Redesigning a small binder against a CARD domain surface

A flat, highly charged protein surface poses an awkward problem for a small binder. Basic side chains line one part of this site and acidic ones another, with a little greasy surface and a glycine-containing turn between them. A binder must pair its charges correctly across this patchwork while still burying enough nonpolar surface to hold on. The target is a CARD domain-containing protein from Hyloidea, and CARD domains are best known for pairing with one another in cell-death and inflammatory signalling. The binder is a helical miniprotein of 86 residues. The structures and the shifts in binding described here are all computed; none has been measured.

Target sequence: MGNKARGELKGFRLQLVERCSEPLIKGLIDELIDEKILSDAEMETIIQGNALRADKCRLLIDIVIGKGDKSCNKLLQKIREKDPALSEDLGITDNPKNNNNSTLDLIGSSEPQSFFMA

Starting binder sequence: SKEAEELLKRFLKRNEEAREIFREMYEALRKGEDPLDEPLADRFWDAVEGEGPDGAKINTALILLVYKFKNSGDLEGFREFIRSVE

Modelled complex:
Amino acid sequence: MGNKARGELKGFRLQLVERCSEPLIKGLIDELIDEKILSDAEMETIIQGNALRADKCRLLIDIVIGKGDKSCNKLLQKIREKDPALSEDLGITDNPKNNNNSTLDLIGSSEPQSFFMA
Amino acid sequence: SKEAEELLKRFLKRNEEAREIFREMYEALRKGEDPLDEPLADRFWDAVEGEGPDGAKINTALILLVYKFKNSGDLEGFREFIRSVE
């Protein structure tokens, strides 16, 4: 029960690293600091320790995964809130009740089970 | 932090399975693979789960250390760290 969000985030990691924009990464960091999931020191390491956007994203995700399932669920929630289009493209949804308008194409193209095969 | 790194060192010294996972992370990095790939990161997370709240600190310290070695390219420093906890 306590590993569902962690497993989901791990499954989306590769595509998030590929697709997350710099503004989204910074916005997510700000949100997670407000939630006390990230410290200012961790933010500095993510932003100042990594020149490449992809490396910033990798480190952000990996730190959150290492903090546990509750933190992973919060990160996924914030991604859905801040970038709904990306979330739909990747299939980052909280459950079927929230996607009743997009059940046609986006559910069919979202492949949460695909990280399951990697 | 220095406190989190010391916590990580103590954990690795007392947990042979965690040391083996850490060595496998080194080998992945040396091969140009992701040292925090799902099998290794998941196994390490399981190893620290019994540490309660300290487990998150230990796991974060591991992640930061692995990225430090990855970003600097300091494979020899990584090997030295492994030796220091054996």
């Amino acid at each position: 029960m306590g590993n569902k969000a962690r497993g989901e985030l791990k499954g989306f990691r590769l595509q998030l690293v590929e697709r997350c924009s710099e503004p989204l990464i910074k916005g997510l960091i700000d949100e997670l600091i407000d939630e006390k999931i990230l410290s200012d020191a961790e933010m500095e390491t993510i932003i100042q320790g990594n020149a490449l956007r992809a490396d910033k994203c990798r480190l952000l995700i990996d730190i959150v995964i290492g903090k546990g399932d509750k933190s992973c669920n919060k990160l996924l929630q914030k991604i859905r809130e801040k970038d709904p289009a990306l979330s739909e493209d990747l299939g980052i949804t909280d459950n079927p009740k929230n996607n009743n308008n997009s059940t046609l194409d986006l559910i069919g193209s979202s492949e949460p089970q695909s990280f399951f095969m990697a | 932090s220095k406190e989190a790194e010391e916590l990580l060192k103590r954990f690795l010294k007392r947990n042979e399975e965690a040391r083996e996972i850490f060595r496998e992370m080194y080998e992945a990095l040396r091969k140009g693979e992701d040292p925090l790939d799902e099998p290794l990161a998941d196994r390490f997370w399981d190893a620290v789960e019994g540490e309660g709240p300290d487990g998150a600190k230990i796991n974060t310290a591991l992640i930061l250390l692995v990225y430090k070695f990855k970003n600097s390219g300091d494979l020899e420093g990584f090997r030295e760290f492994i030796r220091s906890v054996e």

In the starting model, binder Asp34 forms a salt bridge with target Arg13, and binder Asp42 does the same with target Arg6 and Lys10. Binder Trp45, on helix 3, lies over target Arg6, Gly66 and Gly68. On helix 4, binder Ile63 and Leu64 cover target Asp62, Ile63 and Thr45, while binder Tyr67 reaches target Arg58, Leu59 and Asp62. Each candidate below is built on the best design so far and judged against it.

The first candidate carries one mutation, Ala56→Glu, on helix 4. It comes out ahead in the prediction and becomes the best design so far. The alanine only grazes target Gly66 and Lys67, whereas the glutamate lies along Lys67 and forms a salt bridge with it. Opposite charges meeting where there was little contact probably account for the gain.

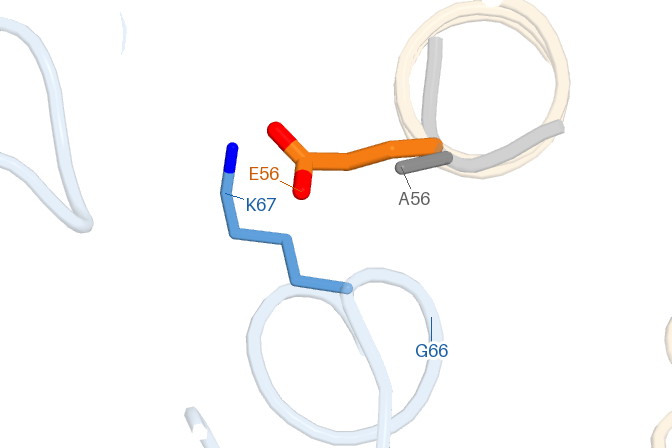
Close-up of Ala56→Glu, with the old side chain in gray, the new one in orange and target Gly66 and Lys67 in blue. Each close-up shows one of several predicted models, with close polar atoms joined by dashes; the text goes by what most predictions agree on, which may be fewer bonds.

Next come three mutations together: Asp37→Tyr in a loop, with Ile63→Met and Asn71→Lys on helix 4. Predicted affinity falls sharply, and the candidate is dropped. Tyr37 loses the salt bridge that Asp37 makes with target Arg13, Met63 keeps target Asp62 but not target Ile63, and Lys71 no longer hydrogen-bonds to target Asn50. The whole binder also shifts, and Asp34 loses Arg13 too. Missing negative charge beside Arg13 is a likely factor, but the three shares cannot be separated.

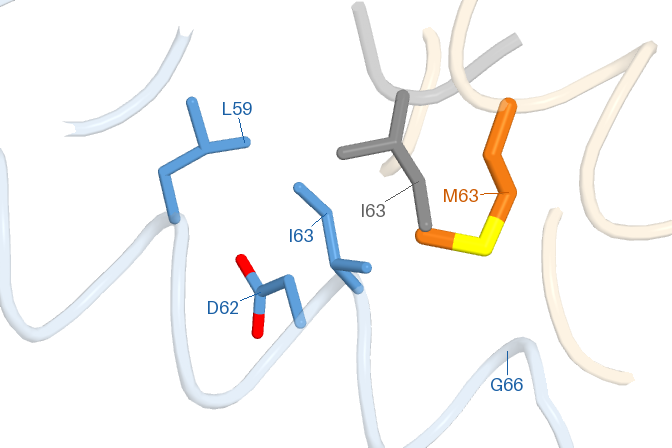
Close-up of Ile63→Met beside target Leu59, Asp62, Ile63 and Gly66.

The following candidate has a single mutation, Leu64→Trp, on helix 4. It comes out far behind in the prediction, so Leu64 stays. The leucine nestles against target Thr45 and Leu59; with tryptophan, the model gives no placement that can be trusted. The larger side chain may simply be too big for the space.

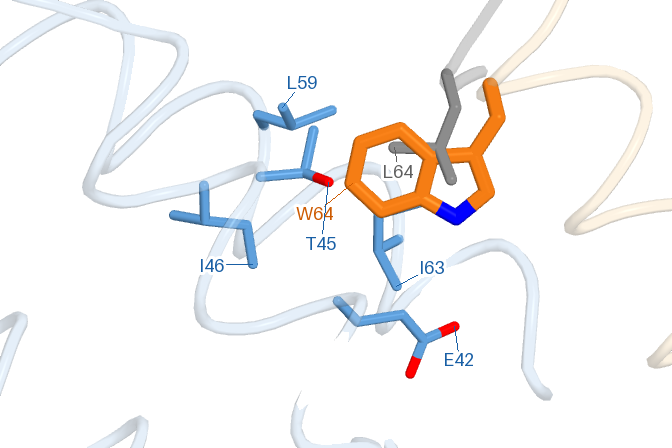
Close-up of Leu64→Trp beside target Glu42, Thr45, Ile46, Leu59 and Ile63.

Another triple follows: Ala4→Asp on helix 1, Trp45→Tyr on helix 3 and Tyr67→His on helix 4. This one comes out ahead, and all three changes are carried forward. Residue 4 has no steady target contact before or after. Trp45 rests on target Ile65, while Tyr45 sits against Arg6, Gly66 and Gly68. His67 keeps its contact with Leu59 and hydrogen-bonds to Asn50, giving up the hydrogen bonds of Tyr67 to Asp62 and to the backbone of Leu59. The smaller, more polar ring at 45 may suit the glycine turn, though this candidate alone cannot assign the credit.

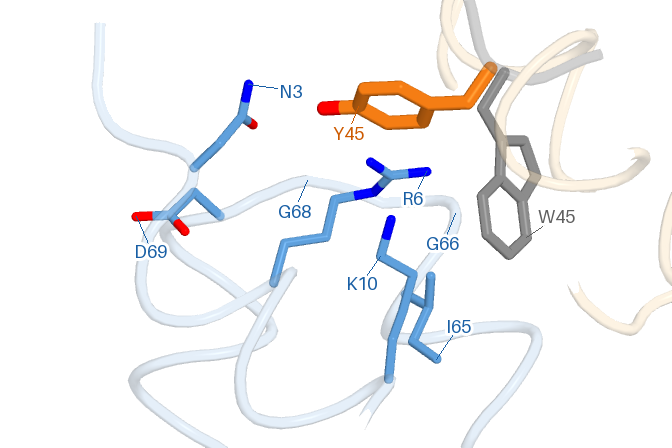
Close-up of Trp45→Tyr beside target Asn3, Arg6, Lys10, Ile65, Gly66, Gly68 and Asp69.

Three conservative mutations are tried next: Ala41→Ser on helix 3, and Ile63→Leu and Leu64→Met on helix 4. Predicted affinity falls, clearly but not drastically, and the best design so far stands. Leu63 keeps the contacts of Ile63 with target Asp62 and Ile63, and Met64 trades target Leu59 for Glu42. His67 gains a hydrogen bond to Asp62, but Asp34 loses its salt bridge with Arg13 and Asn59 its hydrogen bond to the backbone of Gly66. Those polar losses may outweigh the gain; which mutation causes them is unclear.

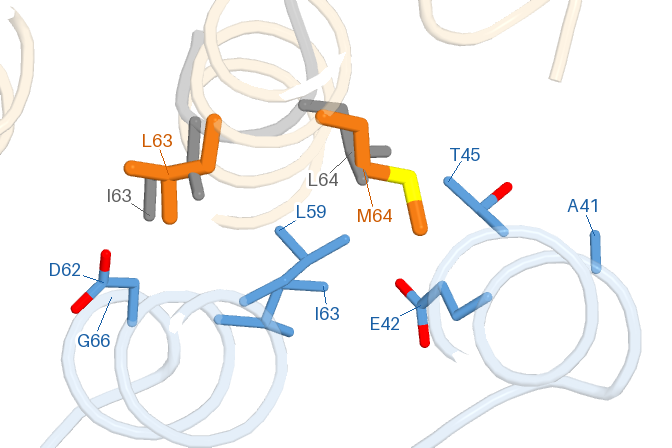
Close-up of Leu64→Met and Ile63→Leu beside target Ala41, Glu42, Thr45, Leu59, Asp62, Ile63 and Gly66.

Position 63 is then changed alone, Ile63→Glu. The candidate comes out far behind and is not kept. Glu63 still lies against target Asp62 and hydrogen-bonds to the backbone of target Ile63, but it no longer covers that isoleucine's side chain. Placing a negative charge next to Asp62 is the likeliest fault.

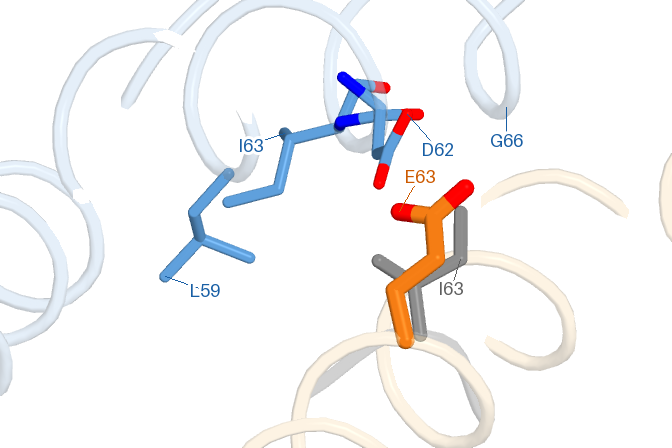
Close-up of Ile63→Glu beside target Leu59, Asp62, Ile63 and Gly66.

The next candidate makes one mutation, Tyr45→Trp, restoring the starting residue in the newer background. Predicted affinity drops steeply, and Tyr45 remains. Trp45 holds target Arg6 and Gly68 but loses Gly66, and the salt bridge between binder Glu38 and target Lys10 disappears as well. The bulkier ring probably fits less well here, which supports tyrosine as a useful part of the earlier triple.

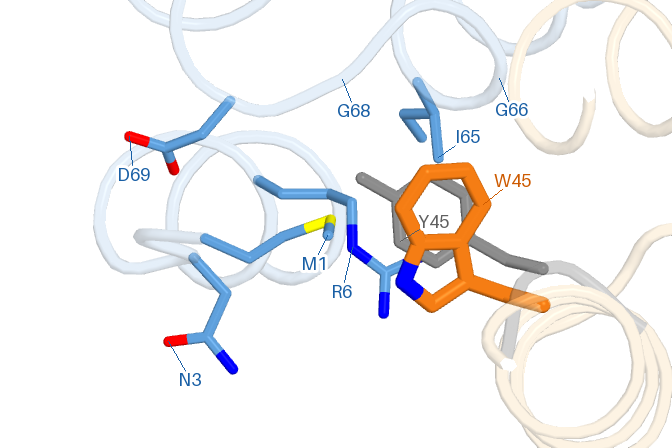
Close-up of Tyr45→Trp beside target Met1, Asn3, Arg6, Ile65, Gly66, Gly68 and Asp69.

Tyr45→Pro, Glu56→Val and Ile63→Gln are now combined. The result lies far behind the best design so far, which is unchanged. None of the three new side chains has a reliable modelled position, so there are no new contacts to read. Valine, being uncharged, cannot replace the salt bridge of Glu56 with target Lys67, but the blame cannot be divided.

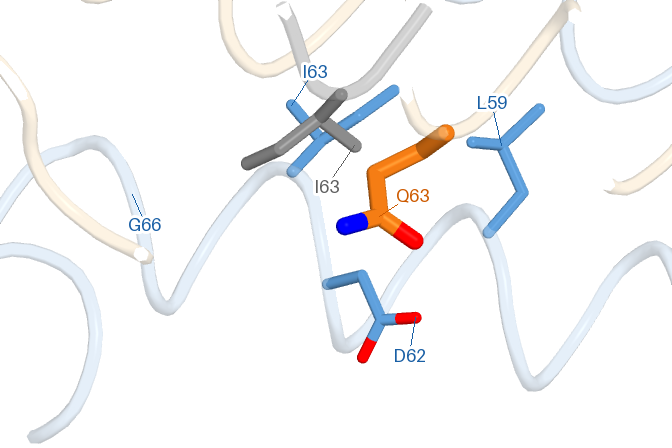
Close-up of Ile63→Gln beside target Leu59, Asp62, Ile63 and Gly66.

Another combination brings Asp37→Ser in the loop, Tyr45→Gln on helix 3 and Thr60→Asp on helix 4. It too comes out far behind and is set aside. Again the model leaves the new residues without a dependable position. Serine has no charge to offer target Arg13, a plausible part of the loss, though the other two changes are tangled up with it.

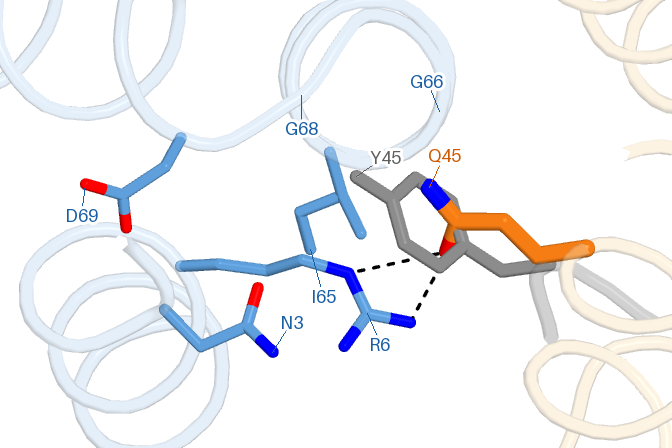
Close-up of Tyr45→Gln beside target Asn3, Arg6, Ile65, Gly66, Gly68 and Asp69.

Leu36→Ile in the loop, Glu49→Gly on helix 3 and Glu56→Asp on helix 4 make up the next candidate. Predicted affinity falls a long way, and none of them is kept. Yet Ile36 rests on target Asp62, Asp56 preserves the salt bridge with Lys67, and residue 49 has no steady target contact in either version. The contacts do not explain this result.

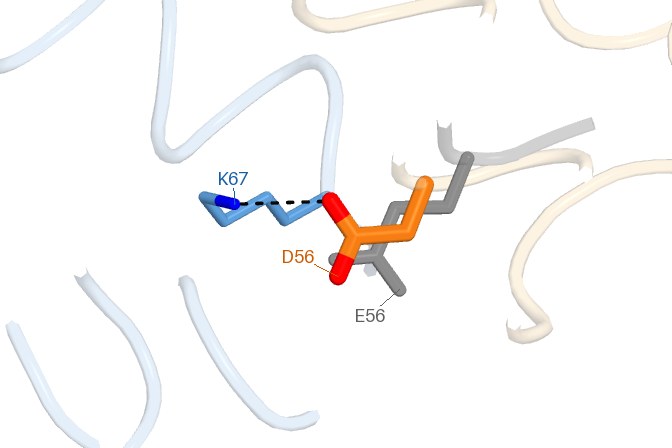
Close-up of Glu56→Asp beside target Lys67.

Then come Asp34→Leu, Tyr45→Leu and Asn59→Ser, spread over the loop, helix 3 and helix 4. The prediction puts this candidate far behind, and the best design so far stays. The replaced residues supply a salt bridge to target Arg13, cover over Arg6 and the glycines, and a hydrogen bond to the backbone of Gly66. No trustworthy placement emerges for their successors. An uncharged leucine facing Arg13 probably hurts, but its share is unknown.

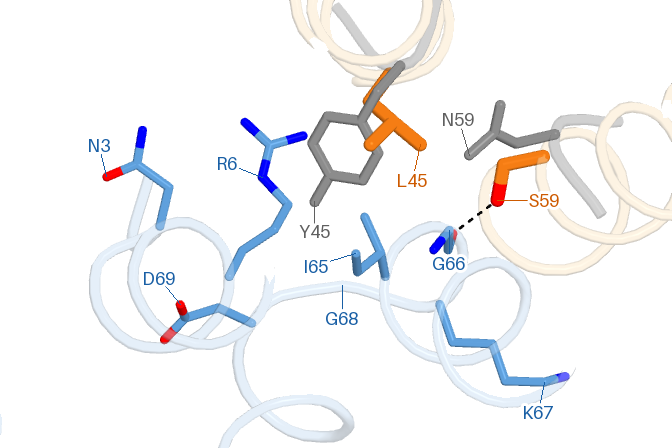
Close-up of Tyr45→Leu and Asn59→Ser beside target Asn3, Arg6, Ile65, Gly66, Lys67, Gly68 and Asp69.

Three helix 4 positions change together in the next candidate: Glu56→Tyr, Ile63→Lys and Asn71→Glu. It falls far behind and is discarded. The new side chains cannot be placed with confidence, so only what they replace is clear: the salt bridge to target Lys67, the cover over Asp62 and Ile63, and the hydrogen bond to Asn50. Loss of the negative charge at 56 may contribute.

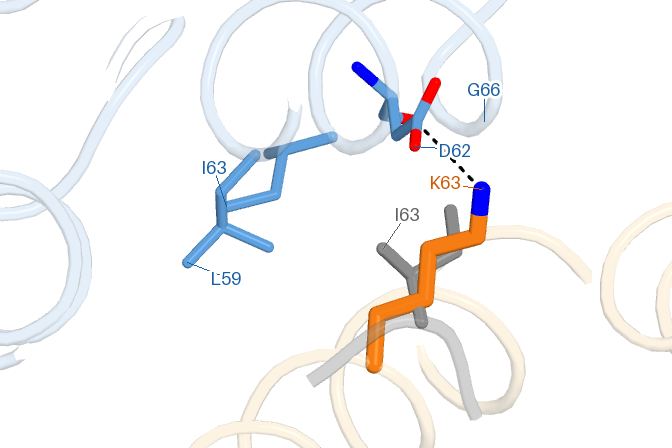
Close-up of Ile63→Lys beside target Leu59, Asp62, Ile63 and Gly66.

Tyr45→Phe, Asn59→Gly and Leu64→Val follow as a set. Predicted affinity drops heavily, and the set is rejected. Phe45 touches only target Gly66, Gly59 has no side chain to hydrogen-bond to that glycine's backbone, and Val64 keeps Thr45 while losing Leu59 and Ile63. His67 gains contacts with Arg58 and Asp62, evidently too few to compensate. Less side-chain surface and polarity is a reasonable explanation for the set as a whole.

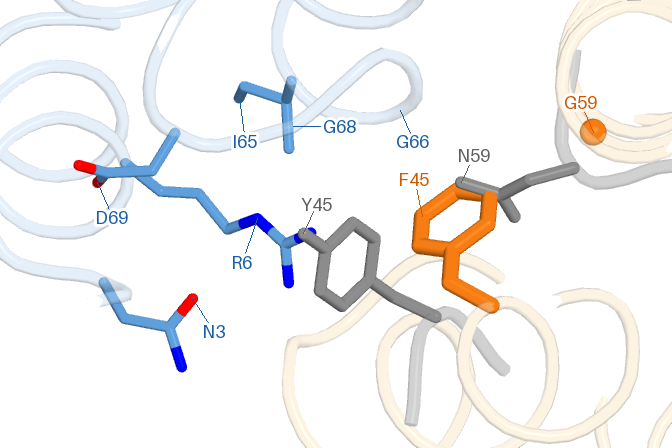
Close-up of Tyr45→Phe and Asn59→Gly beside target Asn3, Arg6, Ile65, Gly66, Gly68 and Asp69.

The acidic loop is altered next by Asp34→Glu, Asp37→Glu and Glu38→Arg. This candidate comes out far behind, so the original loop is retained. Both glutamates keep the negative charge, yet neither holds target Arg13 as the aspartates do. Arg38 still lies against Lys10, but the salt bridge is gone. Two positive charges facing each other there probably add to the damage.

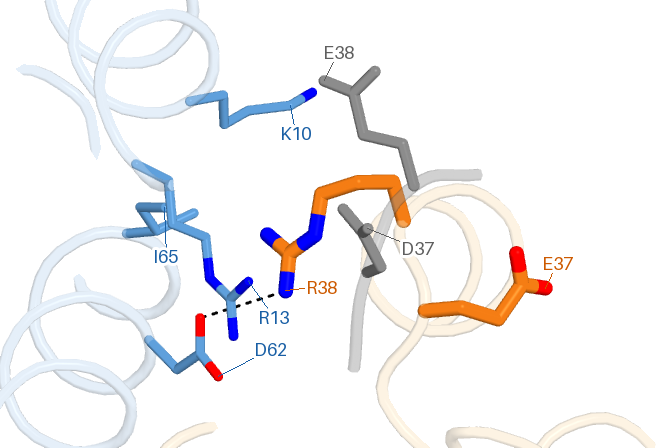
Close-up of Glu38→Arg and Asp37→Glu beside target Lys10, Arg13, Asp62 and Ile65.

Asp37→Pro is tested on its own. Predicted affinity again falls far, and Asp37 stays. The salt bridge with target Arg13 vanishes, as do those of Asp42 with Arg6 and Glu56 with Lys67. Proline brings no charge to meet Arg13, the simplest reading of the local loss; the contacts do not show why the more distant pairs go too.

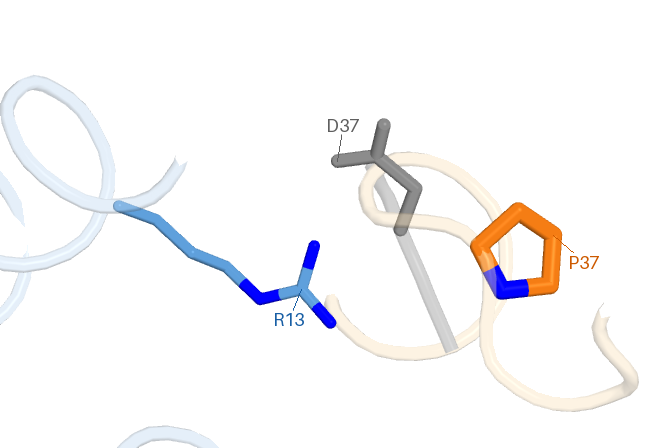
Close-up of Asp37→Pro beside target Arg13.

Glu56→Tyr now appears alone. It comes out far behind, and Glu56 is kept. Tyr56 still lies against target Lys67 but cannot form the salt bridge. Since nothing else is mutated, this is good evidence within the model that contact alone is not enough here and that the negative charge matters.

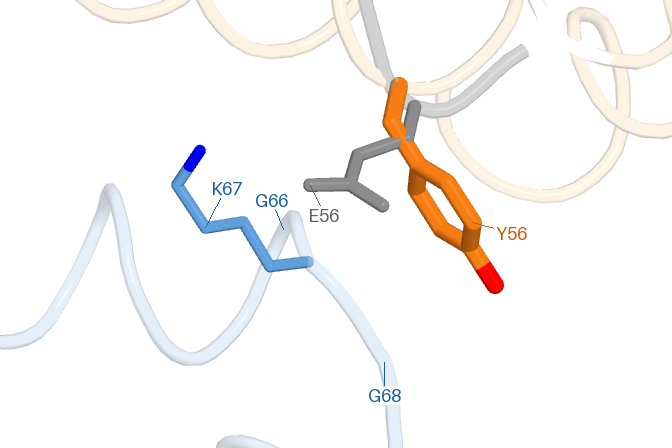
Close-up of Glu56→Tyr beside target Gly66, Lys67 and Gly68.

The same change returns with two others: Tyr45→Phe, Glu56→Tyr and Leu64→Ala. The prediction is far worse than for the best design so far, which remains in place. Tyr56 hydrogen-bonds to the backbone of target Lys67, Phe45 keeps only Gly66, and Ala64 merely brushes Thr45 and Leu59. The lost charge at 56 is probably enough to sink the candidate, so the cost of the other two stays hidden.

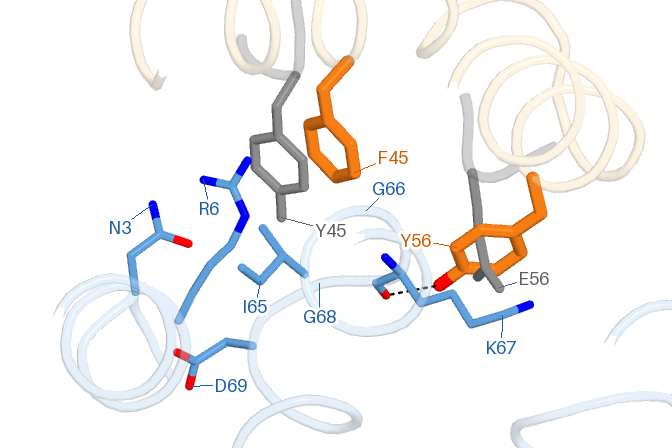
Close-up of Tyr45→Phe and Glu56→Tyr beside target Asn3, Arg6, Ile65, Gly66, Lys67, Gly68 and Asp69.

Leu36→Met in the loop, Ala41→Gln on helix 3 and Ile63→Thr on helix 4 form the next candidate. It comes out ahead, and all three are carried forward. Met36 settles on target Asp62, Gln41 hydrogen-bonds to Arg6 where alanine only skims it, and Thr63 keeps the contacts of Ile63 with Asp62 and target Ile63. His67 also gains a hydrogen bond to Asp62. Added polar contact is a likely source of the gain, but no single mutation can claim it.

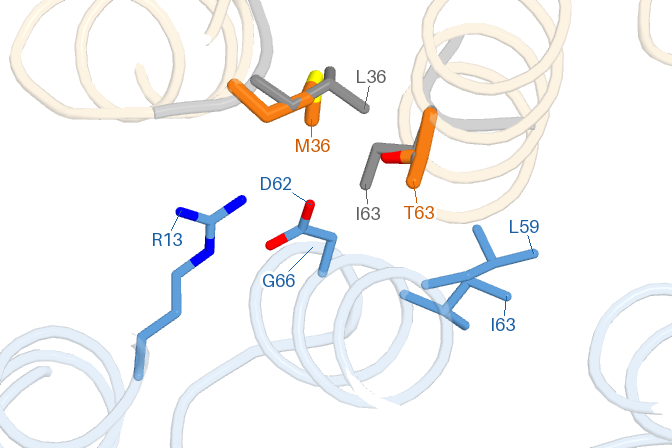
Close-up of Ile63→Thr and Leu36→Met beside target Arg13, Leu59, Asp62, Ile63 and Gly66.

The last candidate combines Asp34→Thr in the loop with Thr63→Asp and Lys70→Glu on helix 4. It comes out far behind and is not adopted. The model offers no firm position for any of the new side chains. Asp63 would put a negative charge near target Asp62, a plausible handicap, but the three effects cannot be told apart.

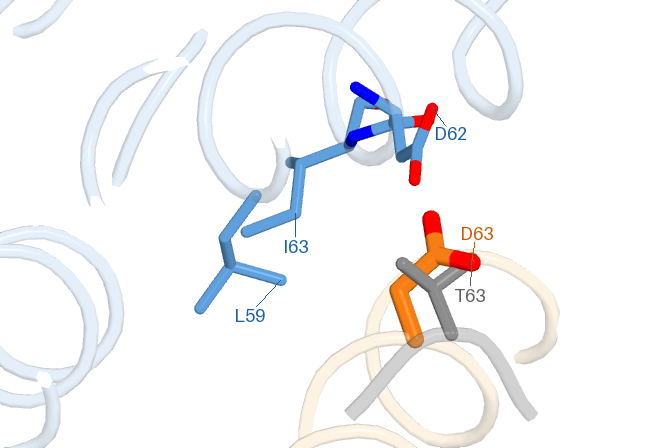
Close-up of Thr63→Asp beside target Leu59, Asp62 and Ile63.

The overall best is therefore the design with Met36, Gln41 and Thr63 added to Asp4, Tyr45, Glu56 and His67. It is predicted to bind far better than the starting design.

Final binder sequence: SKEDEELLKRFLKRNEEAREIFREMYEALRKGEDPMDEPLQDRFYDAVEGEGPDGEKINTALTLLVHKFKNSGDLEGFREFIRSVE

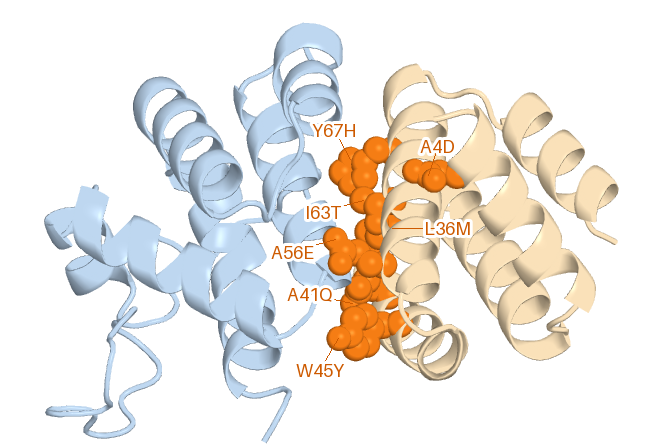
The whole final complex, with the target in pale blue, the binder in pale orange and the side chains that differ from the start as orange spheres.

For this target, the predictions favor a binder that answers the basic patch with acids. Asp34 pairs with target Arg13, Glu38 with Lys10, Asp42 with Arg6 and Lys10, and Glu56 with Lys67. The case is firmest at 56, where tyrosine alone costs a great deal, and at 37, where proline does; Asp37 seems worth keeping even though its own salt bridge is not a steady feature of the final model. Swapping acids for one another is not clearly safe, since the candidates containing such swaps also fall far behind.

Position 45 favors tyrosine over the glycine turn: tryptophan alone is much worse, and phenylalanine, leucine, glutamine and proline appear only in losing combinations. Position 64 favors leucine, a mid-sized greasy side chain; tryptophan fails alone, while methionine, valine and alanine are never tested separately. Position 63, beside target Asp62, accepts isoleucine or threonine but not glutamate. Asn59 and Asn71 are best left as hydrogen-bonding partners for the Gly66 backbone and Asn50, and His67 and Gln41 add polar contacts to Asp62 and Arg6, though none of these four has been isolated. Lys70 sits near the like-charged Arg58, a question still open. Above all, the predictions advise against negative charge beside Asp62, lost acids opposite the basic patch, and oversized rings at 45 and 64.